# Designing a minibinder for a bacterial SWIM-type domain-containing protein

The target is a SWIM-type domain-containing protein from bacteria.

Target sequence: MARITLFAQSDAEEPFEVVFTREDGKLTIRCNCPEGISDRICEHKTRLASNDYLMLANPGEMRELMEAHLWVIQSPVSDLLLRLFDLQRDDKQDDRLREKIEHEIALAMKEGSLIDSP

Starting binder sequence: NEALEEFKEEFDFFFYVLKKLLDRLKRLINSDDGSEHRIEYVLIQIIYSIEAIIYFMESFERYMEEERRRRRRRRRRRRQ

A model of the two together, with the target as the first chain:
Amino acid sequence: MARITLFAQSDAEEPFEVVFTREDGKLTIRCNCPEGISDRICEHKTRLASNDYLMLANPGEMRELMEAHLWVIQSPVSDLLLRLFDLQRDDKQDDRLREKIEHEIALAMKEGSLIDSP
Amino acid sequence: NEALEEFKEEFDFFFYVLKKLLDRLKRLINSDDGSEHRIEYVLIQIIYSIEAIIYFMESFERYMEEERRRRRRRRRRRRQ
């Protein structure tokens, strides 16, 4: 089992903790913010999984972010995040499809998604 | 030099990730699935990766400059 813990920007007193876990060829991503505790997607998980270093509370974690992002690139989560970004930018807002994709992302992050071999 | 070897290893890793993102971009450009927004998403990831590499290189340059200053301070103390 490999684990990467990143601290995400927060309006709260303490940064939120986002944990990327690689176990048995599966990637899971968890966040301890209110949305993450409810097993929903949150901006902390989605932005860090998308290599958005501006979400890092600690810029010294840049190397760890890059490795976590590599795990995401090697998983189906990357395609789901790409589709979500596309839907969020589309002039024709399809709320049903967006909610479906968000649910698929949350489930994949919670239960784990297979990583292509390194 | 041990510091130089560590720098090469980190640089190789960062560059490997960048190459993976470039491959993803090429696939999107060559596919029917490559919308303007999807290409933009991957380009943003590439920009972030490049900025991370720049940050790492600047950190290493600062480390090397401080080492040169320490060596100069040691030489001056021995001459006194």
């Amino acid at each position: 089992m490999a684990r990467i813990t990143l601290f995400a920007q927060s309006d709260a007193e303490e940064p939120f903790e986002v944990v990327f876990t690689r176990e048995d060829g599966k990637l899971t991503i968890r966040c301890n913010c209110p949305e993450g505790i409810s097993d929903r997607i949150c901006e902390h998980k989605t932005r860090l999984a998308s290599n958005d270093y501006l979400m890092l509370a600690n810029p010294g974690e840049m190397r760890e972010l890059m490795e976590a992002h590599l795990w995401v690139i090697q998983s189906p989560v990357s395609d789901l995040l790409l589709r979500l970004f596309d839907l969020q930018r589309d002039d024709k807002q399809d709320d049903r499809l967006r909610e479906k994709i968000e649910h698929e992302i949350a489930l994949a992050m919670k239960e784990g998604s297979l990583i292509d071999s390194p | 030099n041990e510091a130089l070897e560590e720098f090469k290893e980190e640089f190789d890793f960062f560059f490997y990730v960048l190459k993976k993102l470039l491959d993803r971009l090429k696939r999107l450009i060559n596919s029917d699935d490559g919308s303007e927004h999807r290409i933009e998403y991957v380009l943003i990831q590439i920009i972030y990766s490049i900025e991370a590499i720049i940050y790492f290189m600047e950190s290493f340059e600062r480390y090397m400059e401080e080492e040169r200053r320490r060596r100069r301070r040691r030489r001056r103390r021995r001459r006194q």

All structures and outcomes here are computed predictions, and real binding may differ.

## What does R24Y/Q45R/Y48N do?

In the starting design, our initial reference, binder Arg24 hydrogen-bonds to the backbone of target Ser78 and forms a salt bridge with Asp79. Binder Gln45 hydrogen-bonds to target His69, and binder Tyr48 lies against target Asn51, Asp52 and Tyr53.

Predicted binding is far weaker. The variant finds no reliable placement, so its contacts cannot show which mutation is responsible.

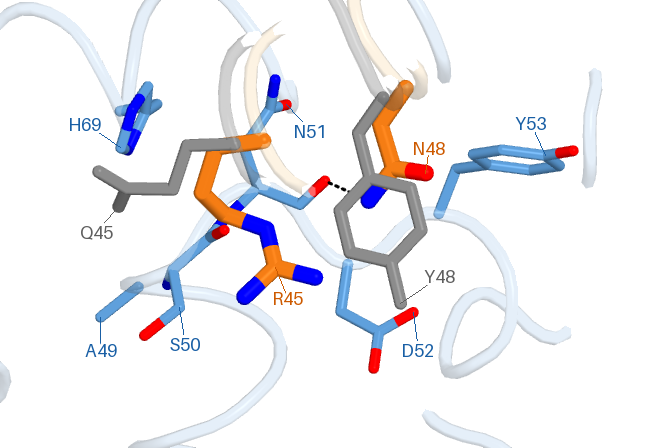
Q45R and Y48N near target Asn51, Tyr53 and His69, with old side chains gray, new ones orange and target residues blue. The close-ups each come from a single predicted structure, whose polar contacts are dashed; the text follows the consensus of the predictions, so the two can differ.

## How does F14M/H37F/E51Q fare?

Binder Phe14 touches target Arg63 and Met66, while the binder's His37 and Glu51 hydrogen-bond to target Asp86 and Tyr53, respectively.

The modelled interface deteriorates. Gln51 keeps its bond, but Met14 misses Arg63, and Phe37 sits by target Asp86, Arg89 and Asp90 without a side-chain hydrogen bond to offer. Either loss might contribute.

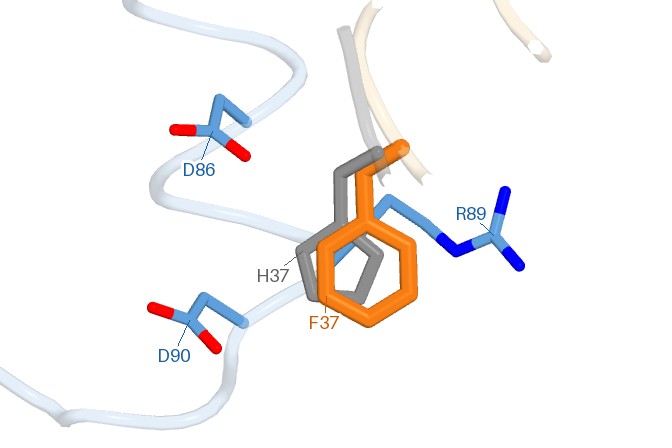
H37F beside target Asp86, Arg89 and Asp90.

## What follows from Y16K/R24Y/G34A?

Binder Tyr16 rests on target Leu70, and binder Arg24 engages target Ser78 and Asp79. Gly34, in the binder's loop, has no lasting contact.

Predicted affinity falls sharply, and the binding position becomes uncertain. A charge beside a leucine or a stiffer loop could be costly, but neither is tested alone.

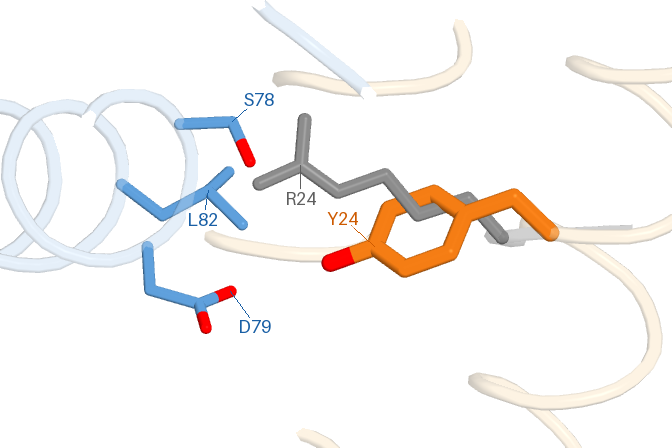
R24Y near target Ser78, Asp79 and Leu82.

## What about Q45R/Y48N?

These mutations again replace the binder's glutamine at target His69 and its tyrosine over target Asn51 to Tyr53, now leaving Arg24 in place.

The pair is predicted to be strongly deleterious, with no dependable arrangement of the complex. The first variant's decline therefore does not require R24Y.

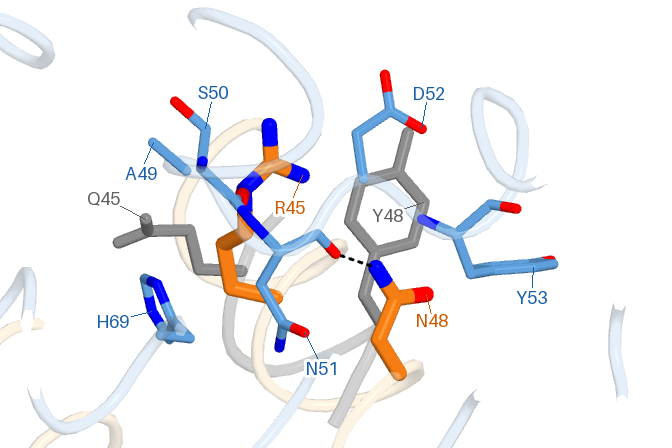
Q45R and Y48N beside target Ala49 to Tyr53 and His69.

## How does the interface respond to F14K/H37W/Q45H?

The binder's Phe14 covers target Arg63 and Met66, its His37 bonds to target Asp86, and its Gln45 bonds to target His69.

It deteriorates severely in the model, leaving no trustworthy contacts to inspect. Lys14 would bring a positive charge toward Arg63, one plausible liability among these changes.

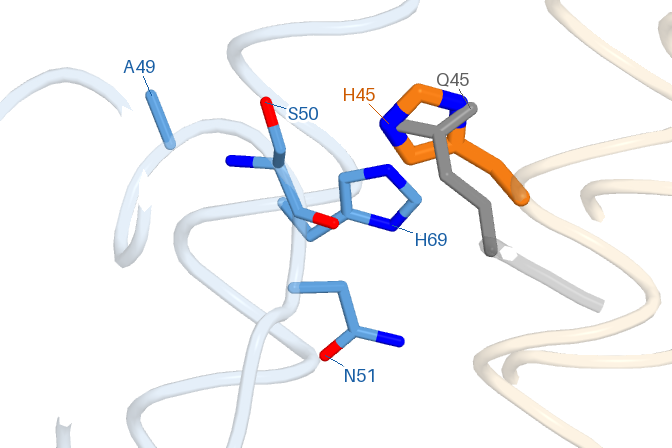
Q45H near target Ser50, Asn51 and His69.

## What comes of E10D/Y48N?

Binder Glu10 forms a salt bridge with target Arg63, and binder Tyr48 spans target Asn51, Asp52 and Tyr53.

Predicted binding is weaker. Asp10 retains the salt bridge, while Asn48 bonds to the Asn51 backbone but loses Asp52. A small amide probably cannot replace the broad tyrosine surface, though the shorter acid may also matter.

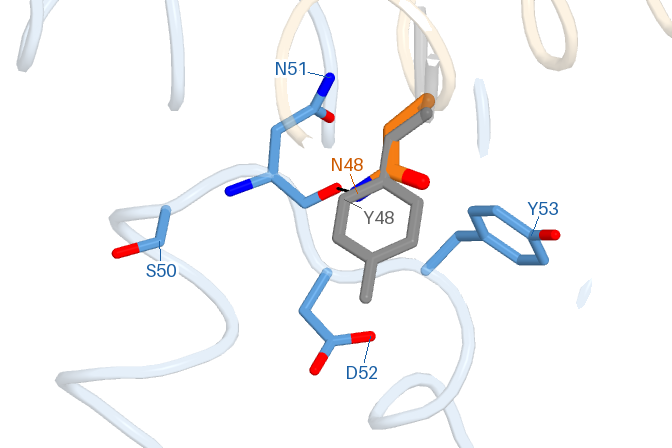
Y48N against target Asn51, Asp52 and Tyr53.

## Where does F13W/L28V/H37Y lead?

Binder Phe13 nestles among target Arg63, Met66, Glu67 and Leu70. Binder Leu28 only grazes target Leu82, and binder His37 bonds to target Asp86.

The result is a large fall in predicted affinity. Trp13 loses Leu70, Tyr37 bonds to the backbone of target Arg89 instead of Asp86, and Val28 changes little. Contacts with target Phe85 also disappear, suggesting that the larger rings may shift the binder.

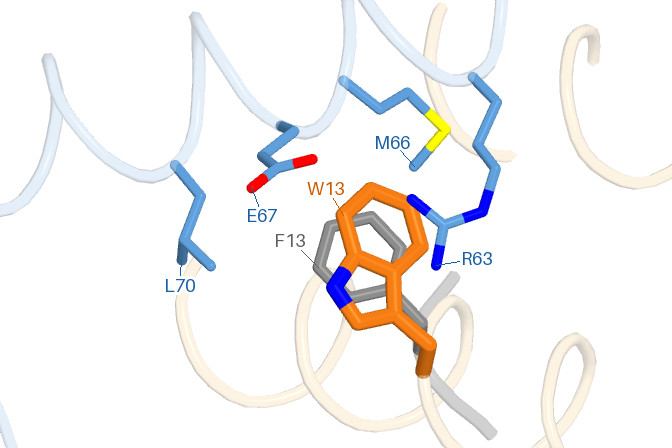
F13W among target Arg63, Met66, Glu67 and Leu70.

## What is the effect of E40S/Y41F?

Binder Glu40 touches target Phe85 and pairs with Arg89. Binder Tyr41 hydrogen-bonds to target Ser50 and contacts Leu81, Leu82 and Phe85.

Predicted binding is much weaker. Ser40 makes no stable contact, and Phe41 keeps its neighbours but lacks the bonding hydroxyl. Binder Ile44 also leaves Phe85, so the combined changes may loosen this patch.

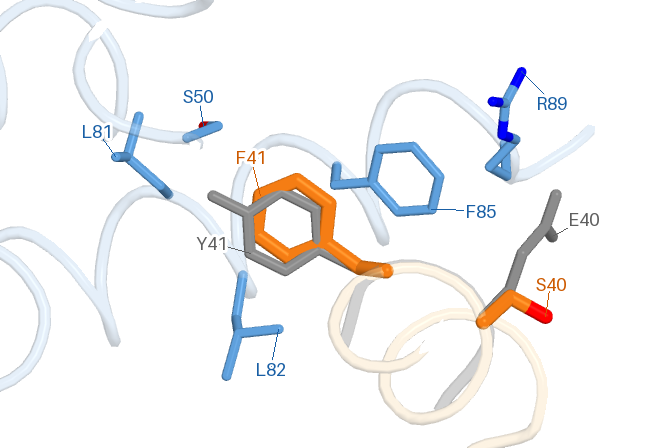
E40S and Y41F near target Ser50, Leu82, Phe85 and Arg89.

## How does E40Q/S49T compare?

Binder Glu40 has its salt bridge to target Arg89, while binder Ser49 just brushes target Asn51 and Met66.

The pair is predicted to be about neutral, so the reference stays. Gln40 gives up the bridge but still touches target Phe85, and Thr49 bonds to Asn51 and contacts Met66. Either the bridge matters little or the gains offset it.

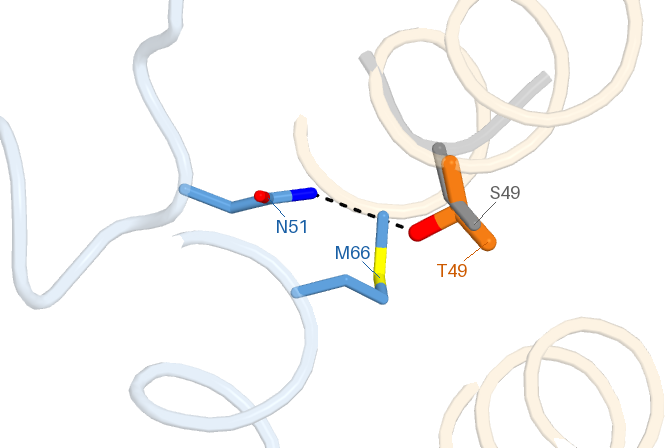
S49T beside target Asn51 and Met66.

## What happens with L21Q/R24Y?

Binder Leu21 lies against target His69 and Ile73, and binder Arg24 holds target Ser78 and Asp79.

Predicted affinity rises, and this variant becomes the reference. Gln21 hydrogen-bonds to His69, while Tyr24 bonds to Ser78 and Asp79 and reaches target Leu82. An amide plausibly suits the histidine, and tyrosine can serve polar and hydrophobic neighbours at once. Credit belongs to the pair, and R24Y's earlier appearances evidently say little about it alone.

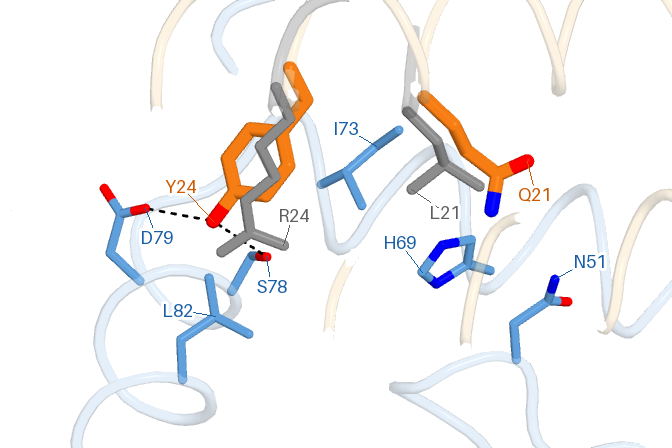
L21Q and R24Y near target His69, Ser78, Asp79 and Leu82.

## What does F13L/Q21H/E40L change?

In the new reference, binder Phe13 touches target Arg63 and Glu67, binder Gln21 bonds to target His69, and binder Glu40 pairs with target Arg89.

The combination is predicted to be deleterious. His21 keeps the bond, but Leu13 trades Arg63 for target Met66, and Leu40 cannot form a salt bridge. Binder Tyr24 also loses its bonds to target Ser78 and Asp79, which may contribute.

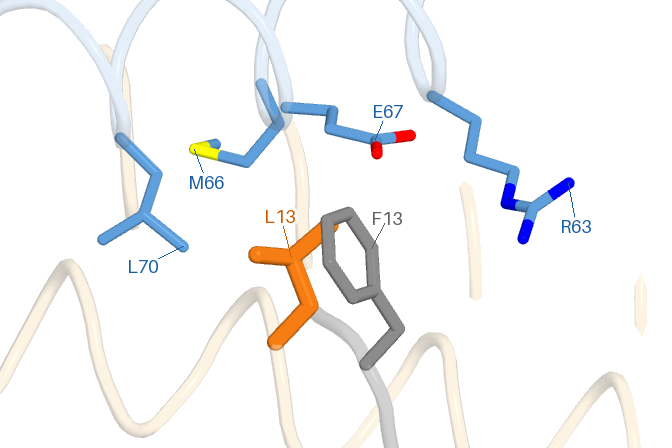
F13L near target Arg63, Met66, Glu67 and Leu70.

## How does V17Y/E40D/Y41L turn out?

Binder Val17 sits on target Met66 and Leu70. The binder's Glu40 pairs with target Arg89, and its Tyr41 now bonds to the backbone of target Phe85.

The modelled interface deteriorates. Tyr17 bonds to target Asn51 and His69, but binder Gln21 loses His69, perhaps crowded out. Asp40 falls out of contact, and Leu41 touches target Leu82 and Phe85 without the hydrogen bond.

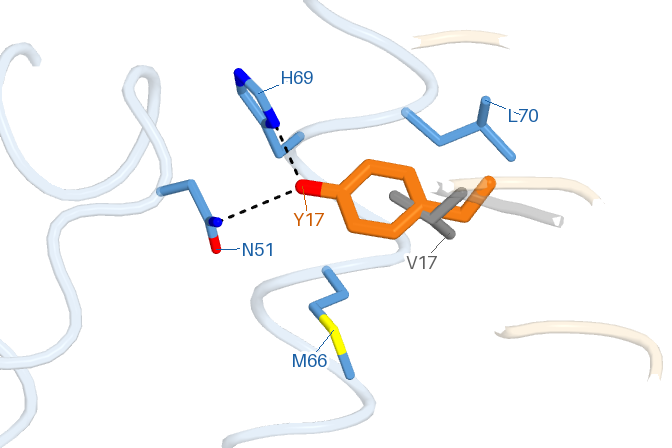
V17Y among target Asn51, Met66, His69 and Leu70.

## What difference does Q21V/Y55L/F56W make?

Binder Gln21 bonds to target His69, binder Tyr55 skims target Pro59, and binder Phe56 has no regular partner.

Predicted binding weakens. Val21 touches His69 and target Ile73 without bonding, Leu55 meets target Met62, and Trp56 stays uninvolved. Binder Tyr24 loses target Ser78, Asp79 and Leu82, hinting that position 21 helps set its placement.

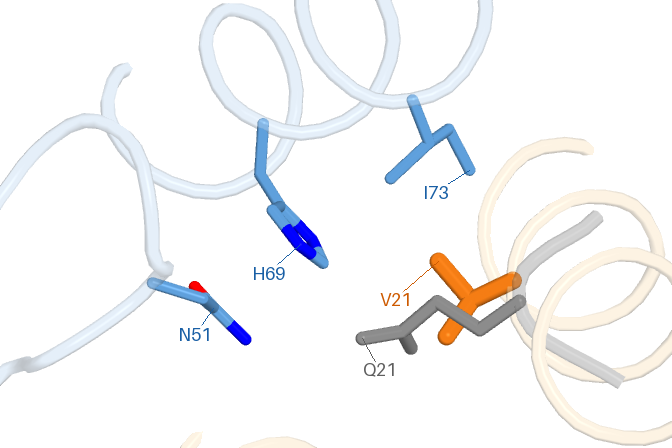
Q21V near target Asn51, His69 and Ile73.

## What results from F14M/R38M/A52I?

Binder Phe14 contacts target Arg63 and Met66. Binder Arg38 forms a salt bridge with target Asp86 but lies near the like-charged Arg83, and binder Ala52 touches target Met62.

The modelled interface improves, making this the reference. Met14 keeps both neighbours. Met38 lies along target Leu82, Arg83 and Asp86, giving up the bridge but probably relieving repulsion. Ile52 reaches target Tyr53, Met62 and Met66, apparently filling hydrophobic space that alanine leaves open. Their separate contributions are unknown.

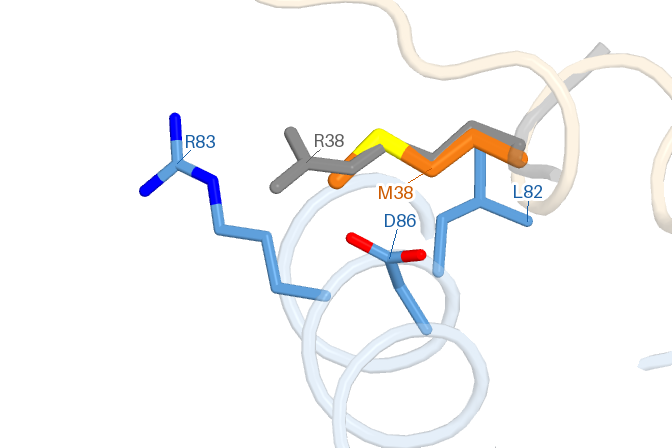
R38M beside target Leu82, Arg83 and Asp86.

## What does N30K/Y41V/R69G do?

Binder Tyr41 bonds to the backbone of target Phe85 and touches Arg89. The binder's Asn30 and Arg69 make no sustained contact.

Predicted affinity holds about level, and the reference stands. Lys30 and Gly69 remain uninvolved, while Val41 contacts target Leu82 and Phe85. A smaller hydrophobic side chain seems sufficient in this setting.

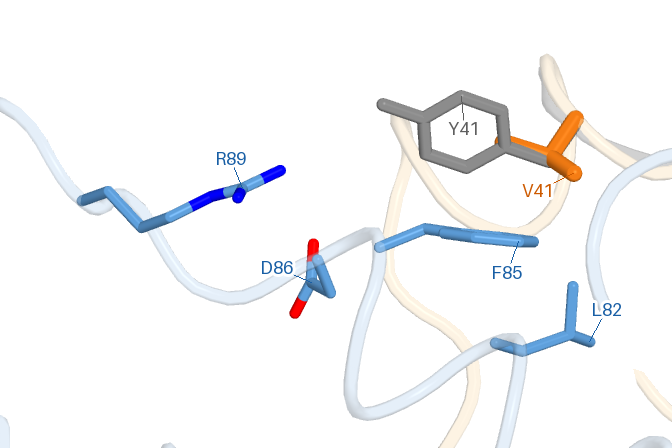
Y41V near target Leu82, Phe85 and Arg89.

## How does Y24I/Q45H/S49L fare?

Binder Tyr24 bonds to target Ser78 and Asp79. Binder Gln45 touches target Ser50 and His69, and both its backbone and binder Ser49 bond to target Asn51.

Predicted binding is far weaker. Ile24 contacts only target Ile73, His45 keeps Ser50 and His69, and Leu49 touches Asn51 and target Met66. All those hydrogen bonds are gone, a likely cost that added hydrophobic contact does not repay.

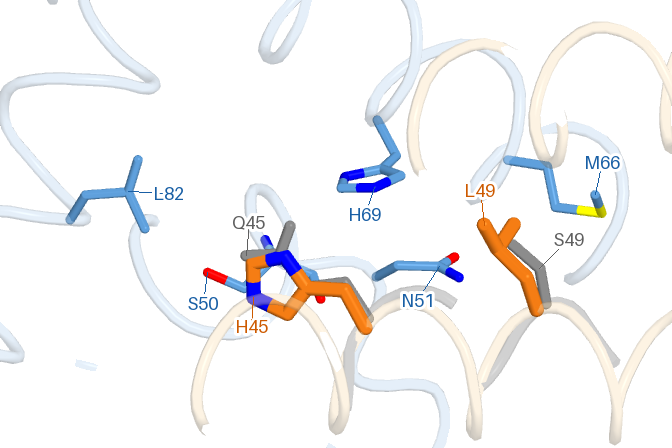
Q45H and S49L near target Ser50, Asn51, Met66 and His69.

## What about S35T/H37F/Y41V?

The binder's Ser35 and His37 both hydrogen-bond to target Asp86, and its Tyr41 bonds to the backbone of target Phe85.

The set is predicted to be roughly neutral and is not carried forward. Thr35 preserves a bond to Asp86, Phe37 adds contact with Phe85, and Val41 touches target Leu82 and Phe85. Extra hydrophobic contact may balance the lost polar interactions.

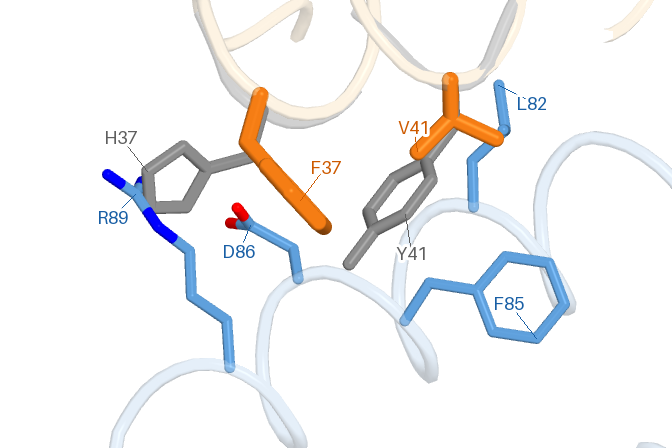
H37F and Y41V around target Leu82, Phe85, Asp86 and Arg89.

## What comes of Q45R/R69G?

Binder Gln45 touches target Ser50 and His69 and bonds through its backbone to Asn51. Binder Arg69 has no steady partner.

Predicted affinity is essentially unchanged, so the reference remains. Arg45 keeps the backbone bond, reaches target Leu82 and bonds to Ser78, while Gly69 stays uninvolved. Arginine fits here, so its earlier setbacks may reflect Y48N or the different surrounding sequence.

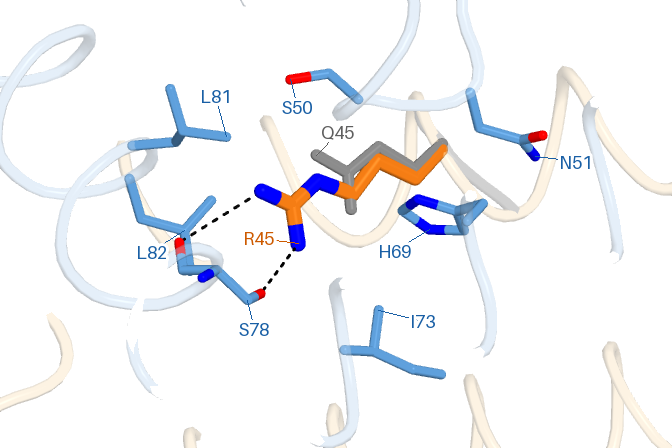
Q45R near target Asn51, His69, Ser78 and Leu82.

## Which design comes out best?

The best combines L21Q/R24Y with F14M/R38M/A52I. Its predicted binding is far stronger than the starting design's, and its interface is modelled with confidence.

Final binder sequence: NEALEEFKEEFDFMFYVLKKQLDYLKRLINSDDGSEHMIEYVLIQIIYSIEIIIYFMESFERYMEEERRRRRRRRRRRRQ

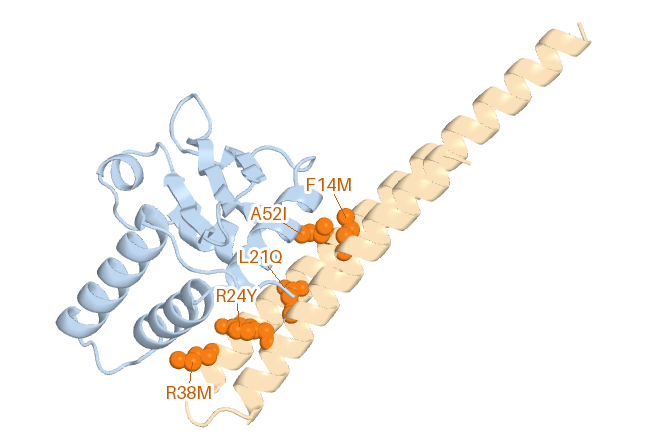
The final complex, with the target pale blue, the binder pale orange and side chains that differ from the start as orange spheres.

## What does this target want from a binder?

The predictions favor hydrophobic cover for target Met62, Met66 and Leu70, supplied by binder Phe13, Met14, Val17 and Ile52. Alongside it, the binder keeps an acid at position 10 for target Arg63, and Tyr48 and Glu51 against target Tyr53.

Polar partners are favored at target His69, Ser78 and Asp79, met by binder Gln21 and Tyr24, and at target Asn51, met by binder Ser49 and the Gln45 backbone. Near target Leu82 and Arg83, the best design has uncharged Met38. The binder appears more adaptable around target Phe85 and Asp86, tolerating valine at 41 and, with Thr35 and Val41, phenylalanine at 37.

Changes to avoid, judging from combinations with weaker predicted binding, include shrinking binder Tyr48, enlarging Phe13 or Val17, placing lysine at 14 or 16, shortening Glu40, and removing the hydrogen-bonding groups at 21 and 24. Most come in groups, so these cautions are inferences about each position.